# Mutating a minibinder against a CNP1-like family protein

The target was a CNP1-like family protein from Sphingomonadales.

Target sequence: MTAYSSPGVATLLALATAALAASPAVHTPAPGSPERTAIVKTLHAGDDSAQSRFTFRAFRVLSAGPGAIAYVRAEGPVGTFQAILKRDGQAGWRKIWGEGDGGSNSCEVGARHYAWALQLLRTYTATPDAIFPGIVARTADLRRMAKTEPDTQCVGDLDDGPN

Starting minibinder: MKEVKVSLNEGKVIFKIRKEGKRLFIDVDIKEKFTRKDVIKIAKVASENFGLTLEEFRKAFNGLVKIKNMAKEKLNEGKVLKESFEVDLS

Here is the predicted structure of the unmutated complex.
């Protein structure tokens, strides 16, 4: 037991822990880059009409070993939406979670939807807010409101995730 | 009177849409959940067949999203949604 609990390793692990907490792999792909084009193509589902054109307010990608996770927030002709996309190696991108304007769902349904996303992002990073800004606080708020305001509409139109 | 039928999920999700003046009349028979992308497809079919303006398209889309959320509530209760709706485009 004692031979493997090295004090010097603990010191180096403390420095490495601080470096890992920085989440240095999160990036925003440049417009027109292959990575961004592939994600945008997935969001359109091959539909490039004016009704599907988006203005991105957030576009964040985290590379994670053989795969990647992306978060986007965008505005389009039918309102705003946000989404999480996943890439598994060579398989390309898939949208796996979404929320958009034009609907209403209870705080309880919203809490489940956001908690699912938070749990997913934690498999990729110790700092989920770096990819999805505000997700930790939003999930906590929805859980609290689900208990205190069970009839309130808290989130918009939900896709994928646990739904 | 022109009626547009959109069938999704091997017939488990059916929309029948008519336009009279500035109103859409929408009959649904929904046995499965469907997505926001599916709502965009339905709204686009309505837009193409009825010549909707961009503002009318937005209003049609919003009405269809409300139907989607009502369908989800019914399906979570183990029921189906078979009802008629109106959407004001004006």
């Amino acid at each position: 037991m004692t031979a493997y609990s090295s004090p010097g390793v603990a010191t180096l692990l403390a420095l490495a822990t601080a470096a890992l907490a920085a989440s240095p792999a999160v990036h925003t792909p440049a417009p027109g880059s292959p990575e961004r084009t592939a994600i945008v193509k997935t969001l359109h589902a091959g539909d490039d009409s004016a009704q599907s054109r988006f203005t991105f307010r957030a576009f964040r990608v985290l590379s994670a070993g053989p795969g990647a996770i992306a978060y986007v927030r965008a505005e389009g002709p039918v309102g705003t939406f946000q989404a999480i996309l996943k890439r598994d190696g060579q398989a390309g991108w898939r949208k796996i979670w979404g929320e958009g304007d034009g609907g209403s769902n209870s705080c309880e349904v919203g809490a489940r939807h956001y908690a699912w996303a938070l749990q997913l992002l934690r498999t990729y990073t110790a700092t989920p807010d770096a990819i999805f800004p505000g997700i930790v606080a939003r999930t906590a708020d929805l859980r609290r409101m689900a208990k205190t305001e069970p009839d309130t509409q808290c989130v918009g139109d939900l896709d994928d995730g646990p739904n | 009177m022109k009626e547009v039928k959109v069938s999704l999920n091997e017939g488990k999700v059916i929309f029948k849409i008519r336009k009279e003046g500035k109103r859409l009349f929408i009959d649904v028979d929904i046995k499965e959940k469907f997505t926001r992308k599916d709502v965009i497809k339905i709204a686009k079919v309505a837009s193409e067949n009825f010549g909707l303006t961009l503002e009318e398209f937005r209003k049609a889309f919003n009405g269809l999203v409300k139907i989607k959320n009502m369908a989800k509530e019914k399906l979570n209760e183990g029921k189906v949604l078979k009802e008629s709706f109106e959407v004001d485009l004006s």

All structures and binding effects here were computed, and none was checked by experiment.

## Step 1: Arg36Trp

Arg36, in the binder's first helix, lay against target Gly100, formed a salt bridge with Asp157 and made hydrogen bonds to Asp159 and the Asp101 backbone. With tryptophan there, the design was predicted to bind far more weakly. The model could not place it reliably on the target, suggesting that the starting interface had too little other support to absorb the change. The starting design remained the parent.

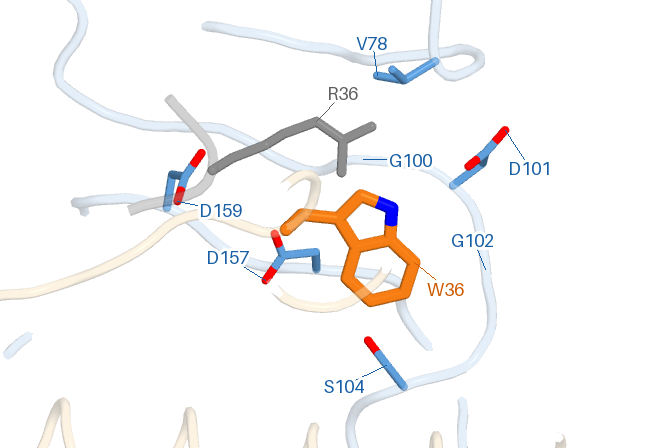
Arg36Trp, with the old side chain in gray, the new one in orange, and target residues including Gly100, Asp101, Asp157 and Asp159 in blue. The close-ups each come from a single predicted structure, whose polar contacts are dashed; the discussion ignores those that don't recur across predictions.

## Step 2: Val65Ile

In the binder's second helix, Val65 rested on target Gly102 and Asp157. Isoleucine scored about level with the parent and was not kept. It touched the same residues, so the extra carbon apparently fitted without adding anything useful.

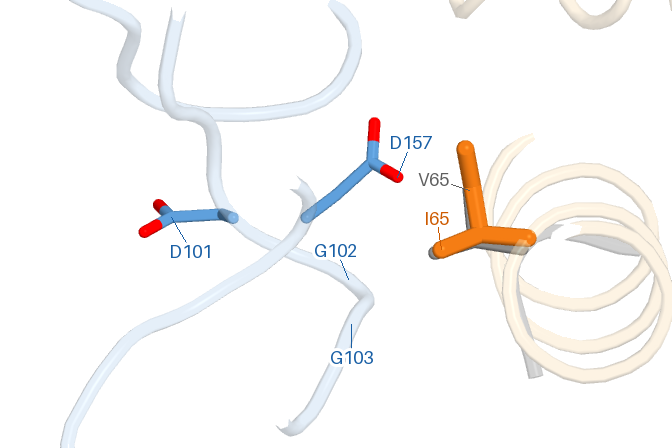
Val65Ile beside target Asp101, Gly102, Gly103 and Asp157.

## Step 3: Lys37Leu

Lys37, in the binder's first helix, hydrogen-bonded to the backbone of target Thr42 and leaned on Ala45. The leucine variant was predicted to bind far more tightly and became the parent.

Leu37 settled against target Leu43. Elsewhere, binder Thr35 met target Asp159, binder Arg36 gained a hydrogen bond to the target's Val78 backbone, and binder Lys68 packed against target Asp157. A nonpolar side chain probably suited this patch better than a charge that is costly to strip of water, and may have let the whole binder sit more snugly.

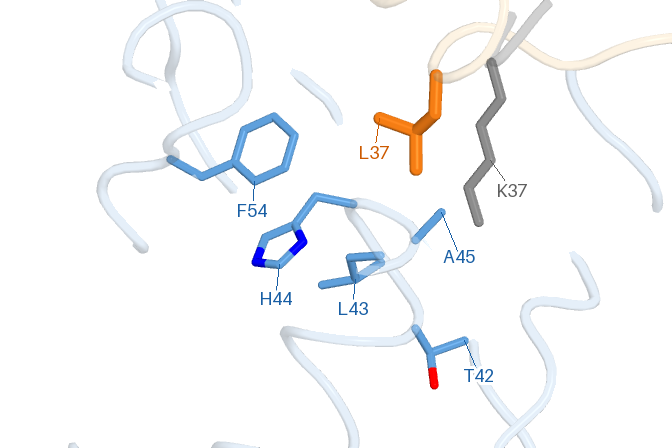
Lys37Leu with target Thr42, Leu43, Ala45 and Phe54.

## Step 4: Phe61Ile

Phe61, on the binder's second helix, lay against target Val78. Replacing it with isoleucine was expected to hurt, so phenylalanine stayed. Ile61 still reached Val78, and binder Arg36 picked up a salt bridge to target Asp101. The smaller, branched side chain may have covered the valine less well than the flat ring had.

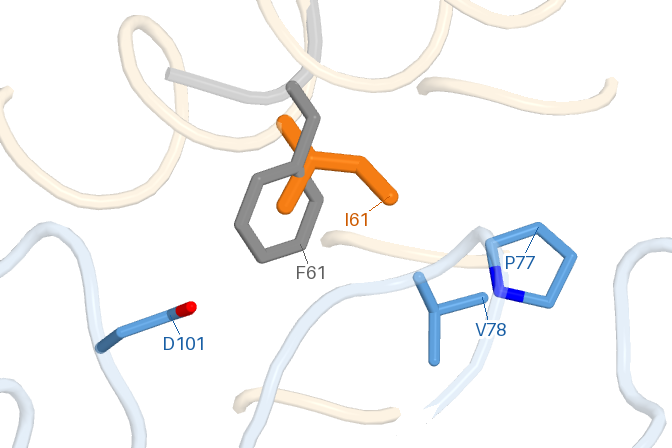
Phe61Ile near target Pro77, Val78 and Asp101.

## Step 5: Arg36Tyr

In the parent, Arg36 paired with target Asp157, touched Gly100, and hydrogen-bonded to Asp159 and the backbones of Val78 and Asp101. The tyrosine variant scored below the parent and was dropped.

Tyr36 packed against target Phe81, Gly100, Asp101 and Asp157 and kept the bonds to Asp101 and Asp159, but gave up the salt bridge and the Val78 bond. Binder Leu37, Ile40 and Lys44 gained contact with target Phe81, Phe54 and Gln51, respectively, while Lys44 lost its hydrogen bond to target Ser49. The added packing apparently fell short of repaying the polar losses.

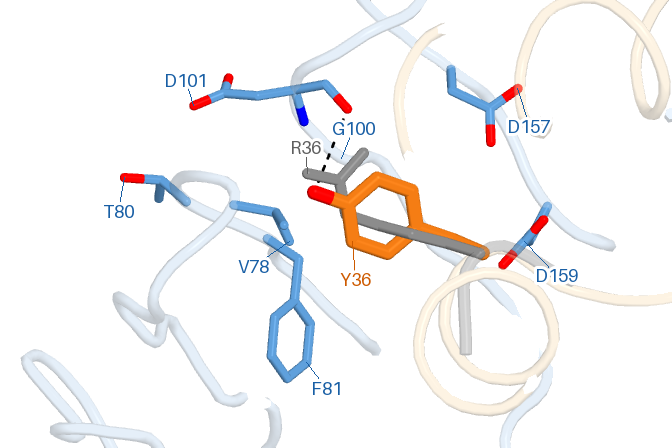
Arg36Tyr among target Val78, Phe81, Gly100, Asp101 and Asp157.

## Step 6: Asn62His

Asn62, in the binder's second helix, only grazed target Gly102. Histidine left predicted binding essentially unchanged, and the parent stood. His62 brushed target Val78, Asp101 and Gly102, while binder Arg36 traded its bond to the Val78 backbone for a salt bridge with Asp101. The position seemed too peripheral for this swap to matter.

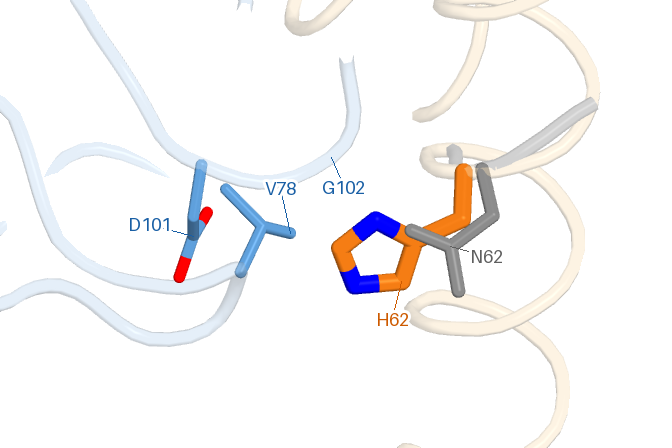
Asn62His alongside target Val78, Asp101 and Gly102.

## Step 7: Lys68Thr

From the binder's second helix, Lys68 lay along target Asp157, formed salt bridges with Asp157 and Asp159, and hydrogen-bonded to the Leu158 backbone. Threonine was expected to hurt badly and was rejected. No dependable model of the complex emerged. A short, neutral side chain presumably could neither reach these aspartates nor offset their charge.

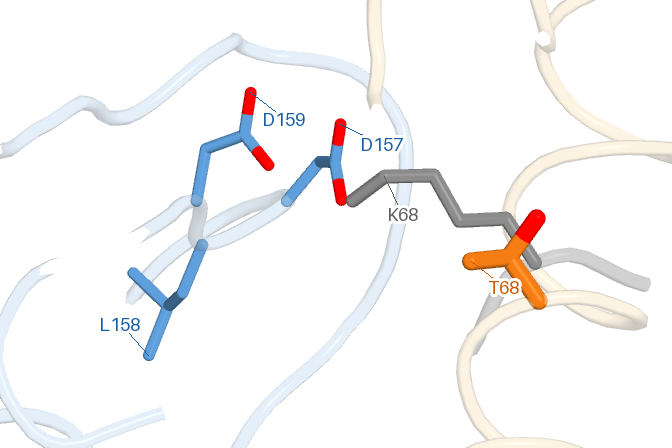
Lys68Thr with target Asp157, Leu158 and Asp159.

## Step 8: Lys33Leu

Lys33, in the loop before the binder's first helix, touched Asn163 at the end of the target chain. The leucine variant was predicted to bind far worse, so lysine stayed.

Leu33 still touched Asn163, but the contacts that binder Thr35, Arg36 and Lys68 had gained in step 3 disappeared. The local contact did not explain the result. Possibly the lysine's charge helped position the binder against the target's acidic tail, which includes Asp159 and Asp160.

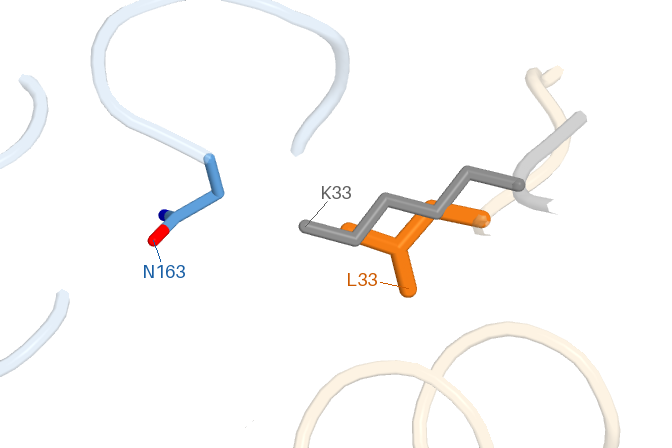
Lys33Leu next to target Asn163.

## Step 9: Lys68Ile

Isoleucine replaced binder Lys68, the partner of target Asp157, Asp159 and the Leu158 backbone. This design scored far below the parent and was discarded. Its position on the target was too uncertain to read contacts from, but a hydrocarbon side chain was probably a poor substitute for an amine among carboxylates.

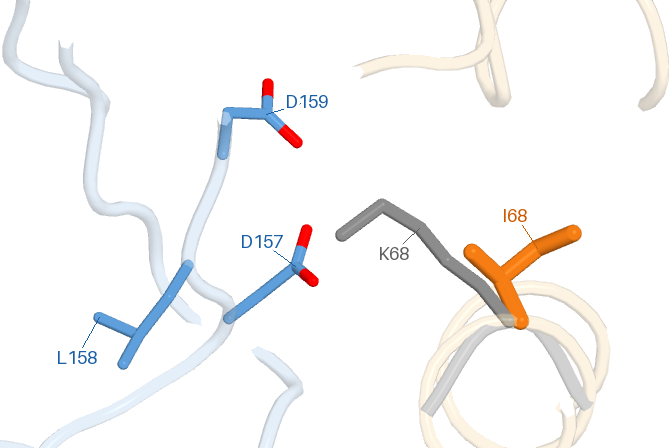
Lys68Ile laid onto the parent's pose, with target Asp157, Leu158 and Asp159.

## Step 10: Phe61Trp

Binder Phe61, which covered target Val78, was enlarged to tryptophan. The prediction was for much weaker binding, and the parent was retained. No convincing bound arrangement was found. Taken with the isoleucine result, this suggested a space well matched to phenylalanine, where the larger indole ring may have been too bulky.

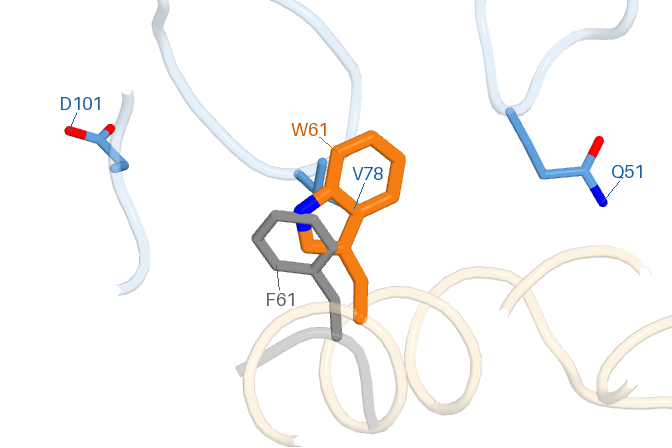
Phe61Trp near target Gln51, Val78 and Asp101.

## Step 11: Leu37Trp

Binder Leu37 sat against target Leu43. With tryptophan in its place, the design was predicted to bind worse, and leucine was kept. Trp37 spread across target Leu43, Phe54, Phe81 and Lys95 and hydrogen-bonded to the Leu43 backbone, but binder Thr35 came away from target Asp159. The large ring may have made its extra contacts at the expense of the fit nearby.

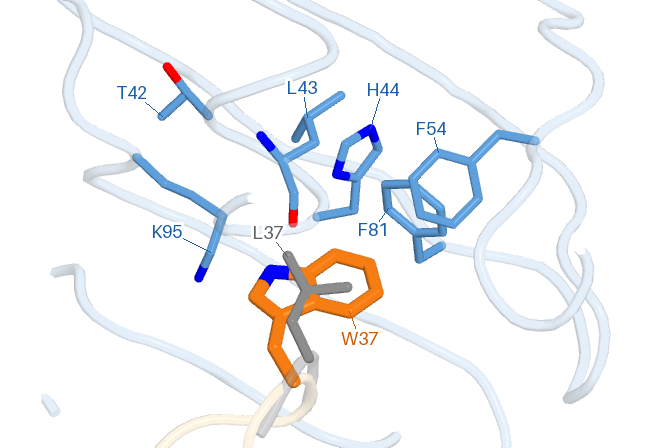
Leu37Trp among target Leu43, Phe54, Phe81 and Lys95.

## Step 12: Phe57Thr

Phe57, in the binder's second helix, packed against target Gln51 and Val78. Threonine scored below the parent and was not carried forward.

Thr57 made only glancing contact with Val78, and binder Ile40 lost its hold on that valine too. Binder Arg36 moved a hydrogen bond from the target's Val78 backbone to that of Thr80 and gained a salt bridge with Asp101. Removing the ring seemed to loosen the packing all around Val78.

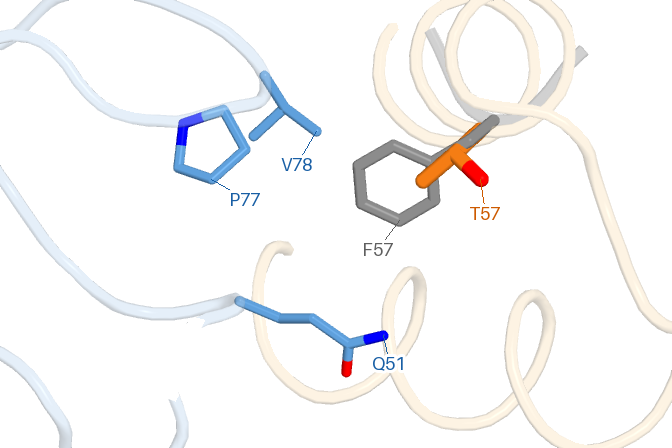
Phe57Thr beside target Gln51, Pro77 and Val78.

## Step 13: Phe57Ala

The same binder phenylalanine, resting on target Gln51 and Val78, was changed to alanine. This mutation was expected to hurt greatly and was set aside. Ala57 had no persistent contact with the target, and binder Ile40 and Arg36 changed as they had with threonine. The trend from phenylalanine to threonine to alanine suggested that this position needed enough bulk to reach and cover Val78.

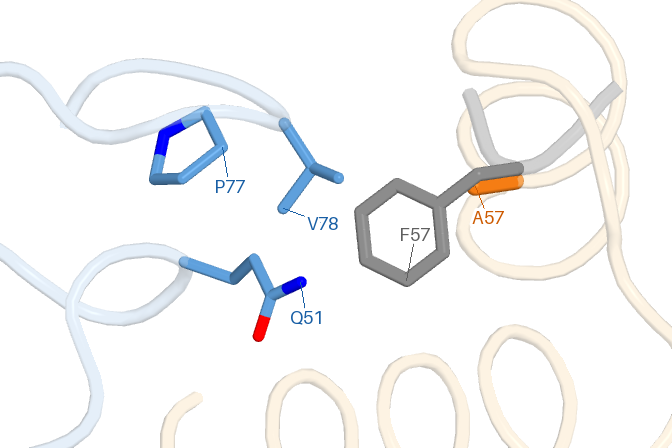
Phe57Ala with target Gln51, Pro77 and Val78.

## Step 14: Lys68Gln

Binder Lys68, which bridged target Asp157 and Asp159 and bonded to the Leu158 backbone, became glutamine. The variant was predicted to bind far more weakly, leaving the parent in place. As with threonine and isoleucine, the modeled complex was unreliable. Glutamine is fairly long and can donate hydrogen bonds, so the positive charge was the likeliest missing ingredient.

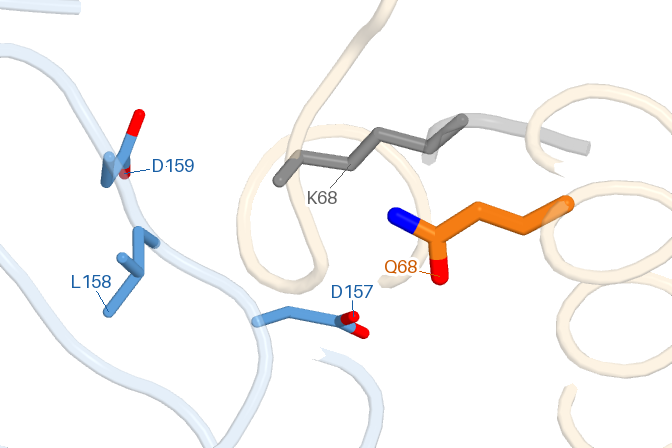
Lys68Gln near target Asp157, Leu158 and Asp159.

## Step 15: Arg36Trp

Binder Arg36 formed a salt bridge with target Asp157, touched Gly100, and hydrogen-bonded to Val78, Asp101 and Asp159. With tryptophan there, the design was predicted to bind better, and it became the parent.

Trp36 packed against target Phe54, Val78, Phe81, Gly100 and Asp157. It kept the hydrogen bond to the Asp101 backbone and the one from its own backbone to Asp159. Binder Leu37 also gained contact with target Phe81, and binder Ile40 with target Phe54. Unlike tyrosine, tryptophan reached Phe54 and Val78, which may have been enough to outweigh the lost salt bridge.

The same mutation had scored far below its parent in step 1, and the two parents differed only by Lys37Leu. Leucine probably provided a nonpolar foothold beside which the indole could settle.

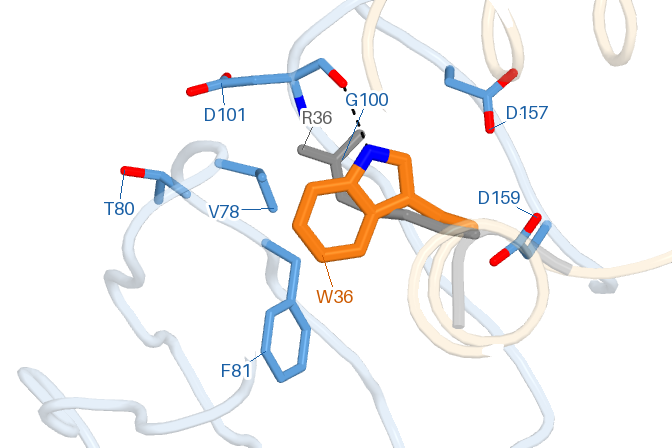
Arg36Trp among target Val78, Phe81, Gly100, Asp101, Asp157 and Asp159.

## Step 16: Lys33His

Histidine replaced Lys33, the binder loop residue touching target Asn163. The variant scored far below the new parent and was dropped. It could not be placed on the target with any certainty, so contacts offered no explanation. Histidine is mostly uncharged at neutral pH, and together with the leucine result this hinted that charge mattered here.

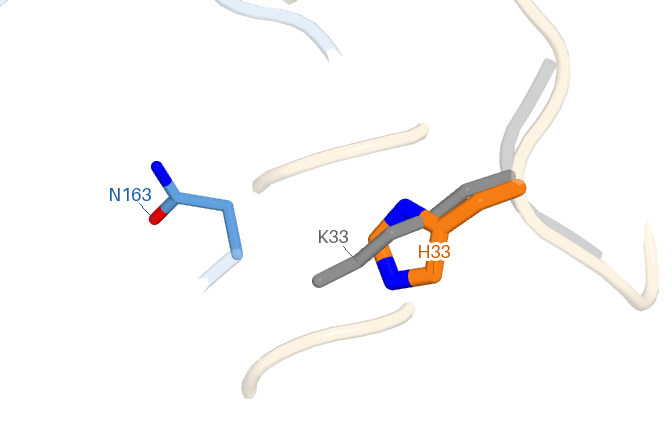
Lys33His laid onto the parent's pose, beside target Asn163.

## Step 17: Ile40Gln

Ile40, in the binder's first helix, lay against target Phe54 and Val78. Glutamine was expected to hurt, and isoleucine stayed. Gln40 touched target Pro77 and Val78 but no longer Phe54. Binder Trp36 also lost Phe54, while binder Phe57 gained contact with Pro77. A polar amide probably disturbed this hydrophobic cluster.

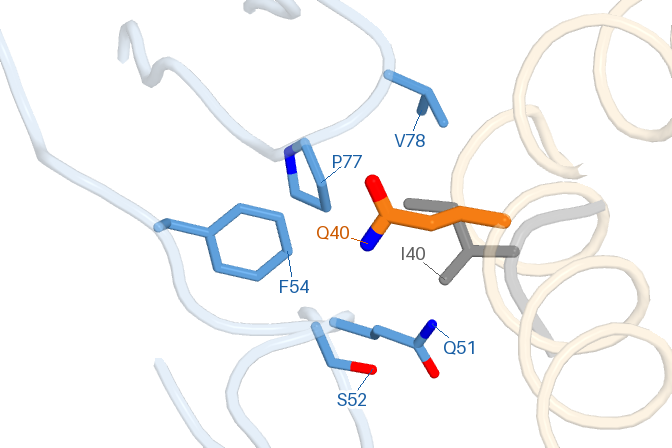
Ile40Gln with target Gln51, Phe54, Pro77 and Val78.

## The best design and what the target wants

The best design carried Arg36Trp/Lys37Leu. It was predicted to bind far better than the starting design, and its interface was modeled with confidence.

Final sequence: MKEVKVSLNEGKVIFKIRKEGKRLFIDVDIKEKFTWLDVIKIAKVASENFGLTLEEFRKAFNGLVKIKNMAKEKLNEGKVLKESFEVDLS

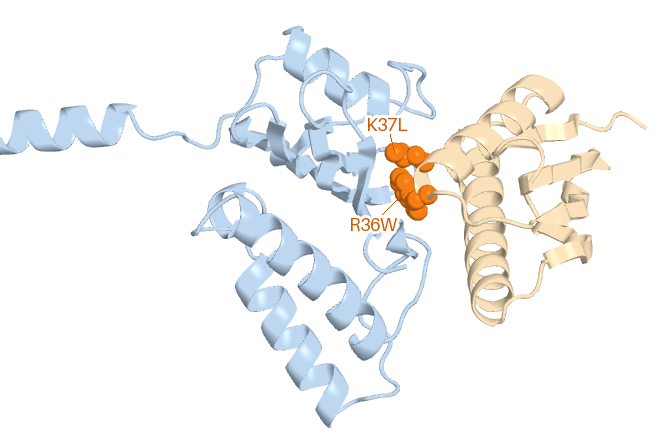
The whole final complex, with the target in pale blue, the binder in pale orange, and the changed side chains, Trp36 and Leu37, as orange spheres.

The predictions favored nonpolar cover for the target patch formed by Leu43, Phe54, Val78 and Phe81. On the binder's first helix, that meant leucine at 37, a nonpolar residue such as isoleucine at 40, and tryptophan at 36, which was favored only once Leu37 was present. On the second helix, phenylalanines at 57 and 61 were preferred against target Val78.

Around that core, the predictions favored lysine at binder position 68, facing target Asp157 and Asp159, and at position 33, where the reason was less clear. Binder positions 62 and 65 tolerated the substitutions tried. Binder Thr35, Lys44, Ser47 and Arg58 also met the target in the final model, but were never mutated, so their importance remained open.

The changes to avoid, by these predictions, were removing the charge at binder position 33 or 68, shrinking Phe57, resizing Phe61, making position 40 polar, and placing tyrosine at 36 or tryptophan at 37. Extra contacts alone did not ensure better predicted binding, and the value of a large side chain could depend on its neighbor.